# A minibinder against a bacterial DUF4160 domain-containing protein

The binder covers a patch of this DUF4160 domain-containing protein where a short strand and its adjoining loop lie beside a helix. Aromatic and aliphatic side chains occupy the middle, with lysines along the rim.

Target sequence: MPKYSFLKYGIEIRPNEHNHKGQMAHIHIYIHGEEVGSMFLNGELRDGKLKSKDMKIVRQYVLENADEFQALWNEYQNSAY

Starting binder sequence: MSLDEVLSELADAAFERAKKISEEEKERLVAAVKEYGEKMARSLSPEERKKLGLAISIIAGLILEAGEDDDQ

Predicted structure:
């Protein structure tokens, strides 16, 4: 379930990705409720494909909120829940 | 209609228009989008204005860069 919404996009930081210790912080991207990929907090696509327009929008949104997303990622990595 | 839905429609319409117009017209389109956003802001909460500001900034960038990164 996305935790943030922006335009037609959903952004989710998953609390249960601790299975890969040392993973770089990333978010999952939804368009109209369907997961299309994931992105590192520096705006590089981690997985999936986005059209150029969608990439430009999502990248800027992530970069603008990167500090907040990093903080939430850190909280999830330090918590069992 | 939610703020996200309104802004999403604006972004889509502005981007499609921007692909079909000259650089001079793109600048006028950016100005029009910003003016529309200013009018919208008058009825929005502080948190909504923050989302609006980011959205308008992103839309302006889309307009100015249209045609350079078009993957169609």
């Amino acid at each position: 379930m996305p935790k943030y919404s922006f335009l037609k996009y959903g952004i989710e930081i998953r609390p249960n990705e601790h299975n890969h210790k040392g993973q770089m912080a990333h978010i999952h991207i939804y368009i109209h409720g369907e997961e299309v990929g994931s992105m590192f907090l520096n705006g590089e696509l981690r997985d999936g494909k986005l059209k150029s327009k969608d990439m430009k929008i999502v990248r800027q949104y992530v970069l603008e909120n990167a500090d907040e997303f990093q903080a939430l990622w850190n909280e999830y990595q330090n918590s069992a829940y | 209609m939610s703020l996200d839905e309104v802004l999403s429609e604006l972004a889509d319409a502005a981007f499609e228009r921007a692909k079909k117009i000259s650089e001079e017209e793109k600048e006028r389109l950016v100005a029009a989008v910003k003016e529309y956003g200013e009018k919208m802001a008058r009825s929005l909460s502080p948190e909504e204005r923050k989302k609006l500001g980011l959205a308008i900034s992103i839309i302006a960038g889309l307009i100015l860069e249209a045609g350079e990164d078009d993957d169609q």

The binder's first and third helices face this patch, and its acidic tail reaches target Ser52. All structures and outcomes described here are predictions, and none comes from an experiment. Each candidate carries edits to the template, the best binder so far, and is compared with it.

## The lysine rim and the strand edge

The first candidate is A11M+E65K. Binder Ala11 grazes target Leu7, and Glu65 forms a salt bridge with target Lys56. Predicted binding is weaker. Met11 reaches target Leu7 and Ile57, but Lys65 has no steady partner, and binder Leu62 loses some packing. Reversing a charge beside a lysine may cost more than methionine adds.

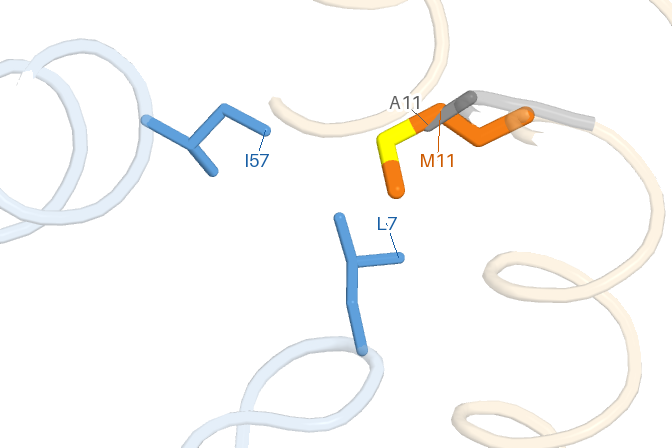
A11M with target Leu7 and Ile57; close-ups show the old side chain in gray, the new in orange and target residues in blue. In every panel, a dashed line is a polar contact in that particular model; the text follows the consensus of the predictions, so the two can differ.

L62E+D69P replaces Leu62, which lies against target Lys53, Lys56 and Ile57, and Asp69, which pairs with Lys56. The candidate scores far below the template. Glu62 retains only Lys53, and proline loses the salt bridge, so both packing and charge pairing probably suffer.

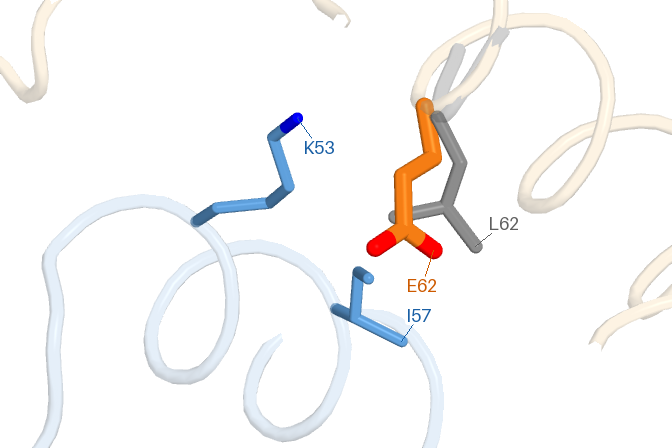
L62E with target Lys53 and Ile57, the old binder superposed on the new pose.

In A55T+E65D, both on the third helix, Ala55 starts against target Phe6 and Glu65 paired with Lys56. The modelled interaction gets much weaker. Thr55 adds target Leu7, while the shorter Asp65 touches Lys56 without a salt bridge. Binder Asp4 loses its hydrogen bonds, perhaps because branched threonine crowds the strand edge.

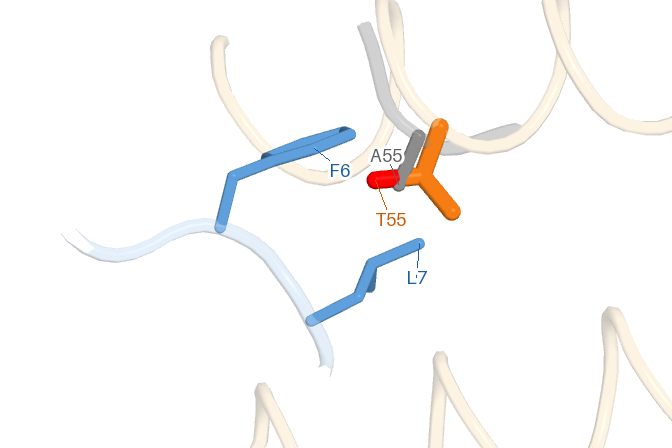
A55T beside target Phe6 and Leu7.

S8Y+K51Y alters Ser8, which touches target Leu7, and binder Lys51, which contacts target Phe6 and hydrogen-bonds to the Ser5 backbone. The pair is computed to be strongly unfavorable. Tyr8 moves to target Lys8 and Tyr9, while Tyr51 keeps Phe6 and bonds to the target's Leu7 backbone. Binder Asp4 again loses its hydrogen bonds, possibly displaced by the added bulk.

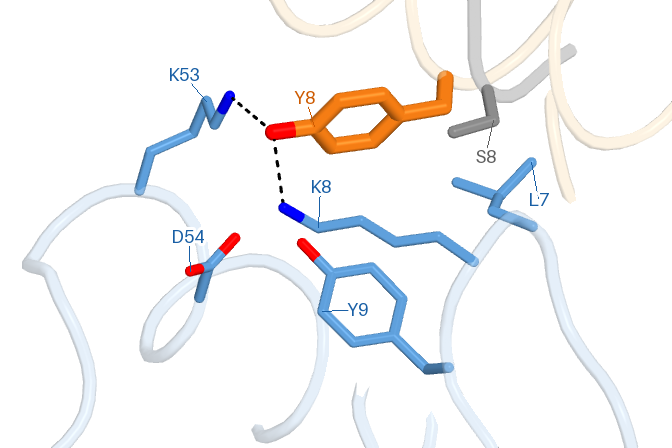
S8Y among target Leu7, Lys8 and Tyr9.

D4Y+S8A removes Asp4, which hydrogen-bonds to target Ser5 and the Leu7 backbone, and Ser8, which touches that leucine. Predicted binding is far weaker. The binder cannot be placed reliably, so the loss of aspartate's bonds is only a possible cause.

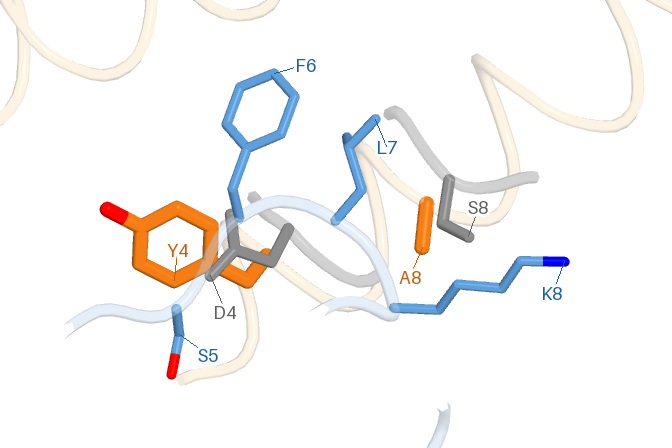
D4Y+S8A along target Ser5 through Lys8.

S8E+L62E puts acids where Ser8 meets target Leu7 and Leu62 covers target Lys53, Lys56 and Ile57. It scores far below the template, still the starting design. Glu8 touches target Lys8, but Glu62 hardly reaches the leucine's partners. Despite the nearby charges, that site seems to prefer a nonpolar group against the lysines' hydrocarbon stems.

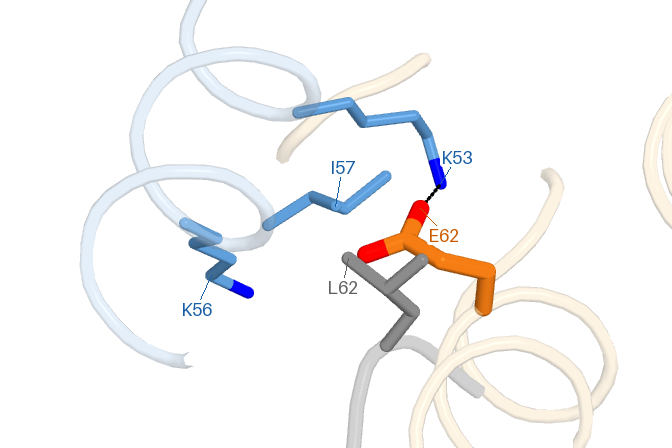
L62E facing target Lys53, Lys56 and Ile57.

## Around target Lys53 and Phe6

F15Y+G67S changes Phe15, which rests on target Lys53, and Gly67, a loop residue without steady target contact. Predicted binding is stronger, and this candidate becomes the template. Tyr15 keeps Lys53 and Ser67 stays off the target. Binder Asp70 now engages target Ser52 and Lys56, although binder Lys51 loosens. Serine may restrain the tail, but the two edits' effects cannot be separated.

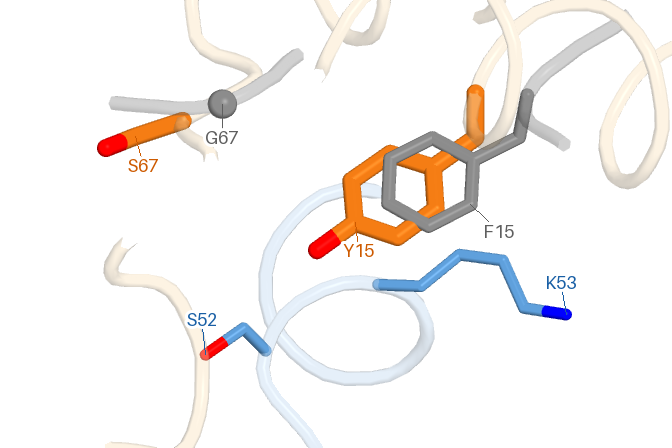
F15Y+G67S with target Ser52 and Lys53.

K51F+A55H replaces binder Lys51, now only brushing target Ser5 and Phe6, and Ala55, which sits against Phe6. The modelled interaction gets much weaker. Phe51 finds no lasting contact, and His55 touches target Phe6 and Leu7 while binder Asp4 and Leu7 release that leucine. Histidine may wedge the first helix away.

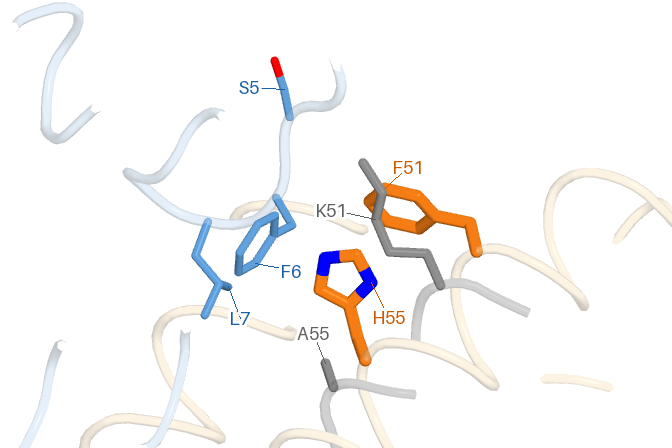
K51F+A55H near target Ser5, Phe6 and Leu7.

D12W+A55V edits Asp12, the salt-bridge partner of target Lys53, together with Ala55 over target Phe6. The combination is computed to be highly unfavorable. No dependable binding geometry emerges; a lost charge pair and crowding at position 55 are both plausible.

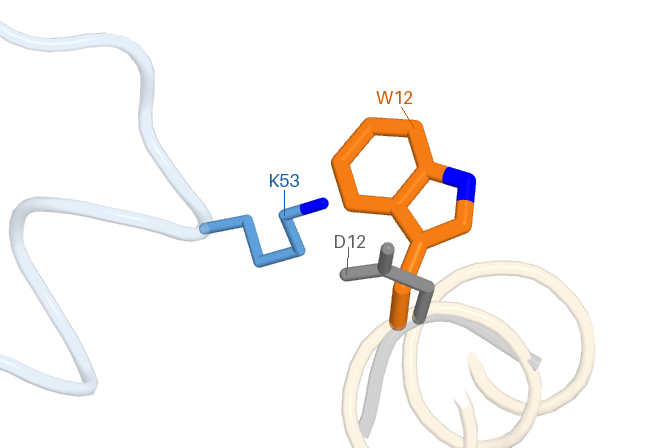
D12W beside target Lys53, the candidate superposed on the template's pose.

## The acidic tail and the helices behind it

In Y15Q+D70I, the outgoing Tyr15 lies along target Lys53, while Asp70 touches target Ser52 and pairs with Lys56. Predicted binding is much weaker. Gln15 still meets Lys53 and adds a hydrogen bond, but Ile70 has no stable partner. That bond probably cannot repay the loss of a ring and a salt bridge.

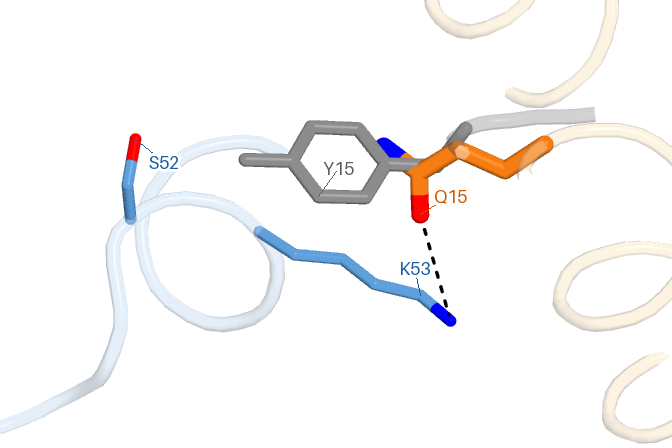
Y15Q with target Ser52 and Lys53.

L54V+D71N shortens Leu54, which spans target Phe6, Tyr61 and Glu64, and neutralizes Asp71, which touches target Lys51 and hydrogen-bonds with Ser52. This candidate scores far below the template. Val54 no longer reaches Glu64 and Asn71 disengages, suggesting that reach, tail charge or both matter.

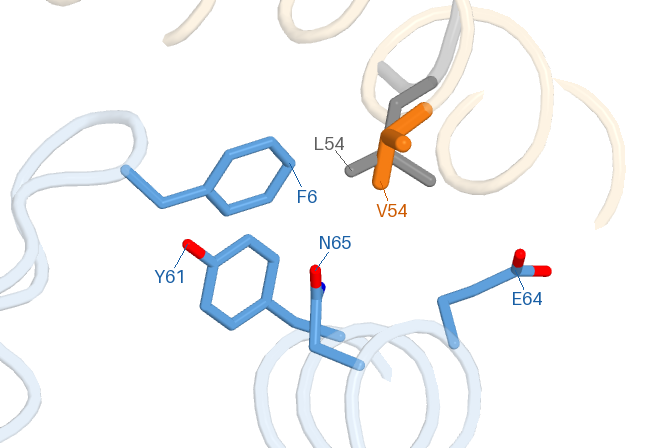
L54V against target Phe6, Tyr61, Glu64 and Asn65.

E27R+V30A falls on the second helix, where neither Glu27 nor Val30 steadily touches the target. Predicted binding is essentially unchanged, and the template stays. The new residues also lie outside the interface, which probably explains the tolerance.

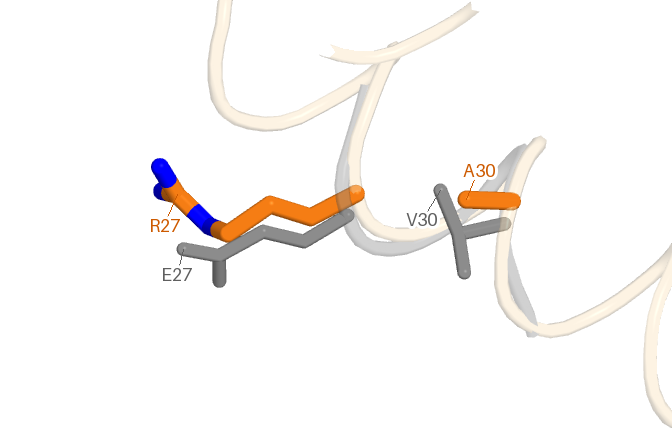
E27R+V30A, with no target residue near enough to draw.

L7I+D71I exchanges binder Leu7, in contact with target Leu7, and Asp71, bonded to target Ser52. The modelled interaction gets far weaker. Ile7 preserves its contact, though binder Asp4 loses its bond to the target backbone, and Ile71 only skims Ser52. As with asparagine, losing the tail's hydrogen bonds is a likely contributor.

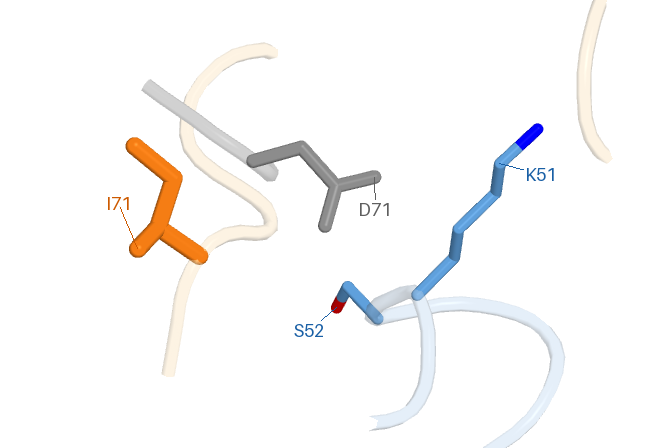
D71I beside target Lys51 and Ser52.

## The nonpolar centre and its border

S8L+K51Y replaces Ser8, next to target Leu7, and binder Lys51, in glancing contact with target Ser5 and Phe6. The pair is computed to be favorable and enters the template. Leu8 lies against target Leu7 and Lys8, while Tyr51 covers Phe6 and hydrogen-bonds to the target's Leu7 backbone, which binder Asp4 releases. The contrast with S8Y+K51Y suggests that leucine fits position 8 better than tyrosine, although the templates also differ.

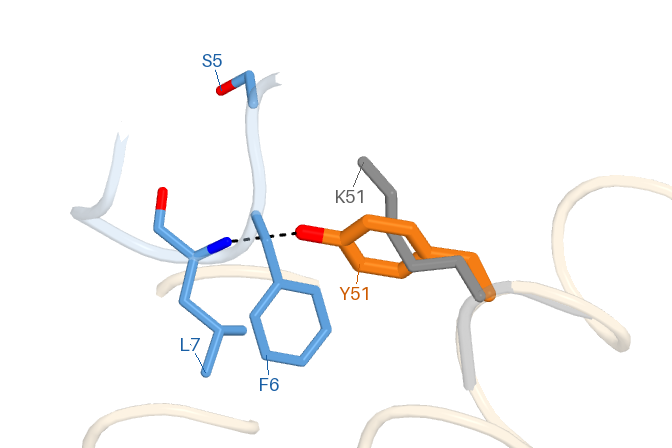
K51Y with target Ser5, Phe6 and Leu7.

I58G+E65K alters Ile58, nestled among target Phe6, Ile57, Gln60 and Tyr61, and Glu65, which now touches target Lys56 and pairs with Arg59. Predicted binding is far weaker, and the binder's placement becomes uncertain. Glycine presumably leaves a cavity and loosens the helix, while lysine faces like charges.

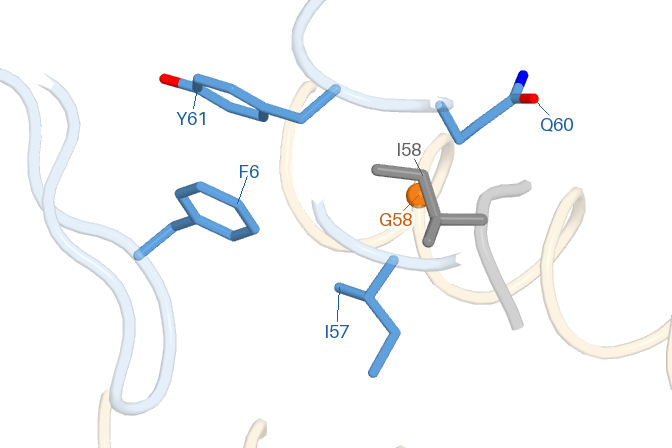
I58G amid target Phe6, Ile57, Gln60 and Tyr61.

L7M+I58R changes binder Leu7, against target Leu7, and the same central Ile58. The candidate scores far below the template. No trustworthy arrangement is found, perhaps because arginine's charge is costly to bury beside target Phe6 and Ile57.

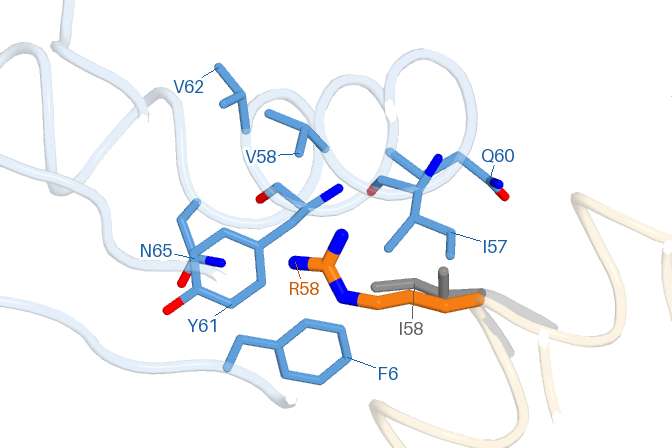
I58R near target Phe6, Ile57, Gln60 and Tyr61, the candidate superposed on the template's pose.

L54P+D70A substitutes Leu54, on target Phe6, Tyr61 and Glu64, and Asp70, paired with target Lys56. The edits are computed to be strongly unfavorable. Contacts cannot be assigned reliably, but proline likely distorts the third helix, and alanine cannot form a salt bridge.

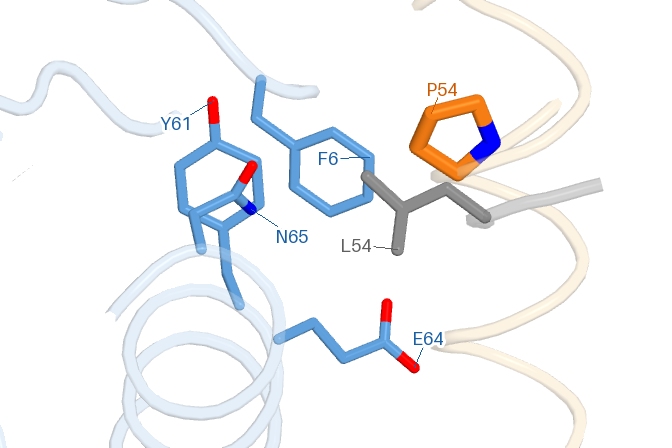
L54P with target Phe6, Tyr61, Glu64 and Asn65.

Y51H+L62H introduces histidines for Tyr51, on target Phe6 and the Leu7 backbone, and Leu62, on target Lys53, Lys56 and Ile57. The modelled interaction gets much weaker, with no well-defined complex. Histidine may be too short at the first site or too polar at the second.

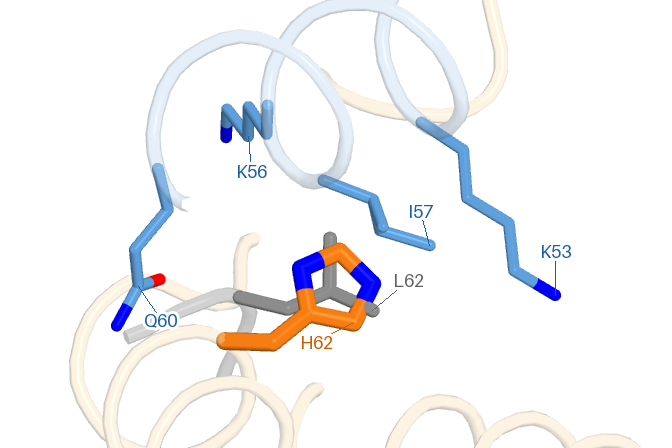
L62H facing target Lys53, Lys56, Ile57 and Gln60.

## The whole interface

The best design carries S8L+F15Y+K51Y+G67S. It scores far above the start, and its interface is predicted with confidence.

Final binder sequence: MSLDEVLLELADAAYERAKKISEEEKERLVAAVKEYGEKMARSLSPEERKYLGLAISIIAGLILEASEDDDQ

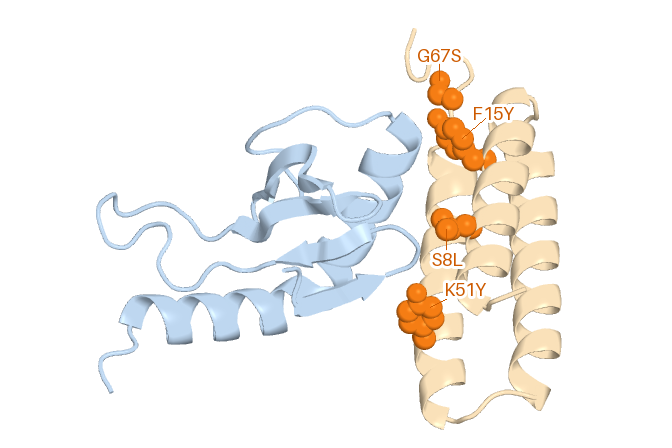
The final complex, with the target pale blue, the binder pale orange and side chains that differ from the start as orange spheres.

The predictions favor a nonpolar stripe on the binder's third helix: Leu54, Ile58 and Leu62 across target Phe6, Tyr61 and Ile57, with a small Ala55 beside them. At the strand edge they favor binder Tyr51 for packing and a backbone hydrogen bond, with binder Asp4, Leu7 and Leu8 around target Leu7.

At the rim, the preferred binder sets Tyr15 against target Lys53 and supplies acids: Asp12 for Lys53, Glu65 for Arg59, Asp70 for Lys56 and Asp71 for hydrogen bonds with Ser52. Because all edits come in pairs, these individual preferences remain inferences. The predictions argue against polar or helix-breaking residues in the stripe, larger side chains at position 55, a positive charge at 65 and removal of the tail's acids.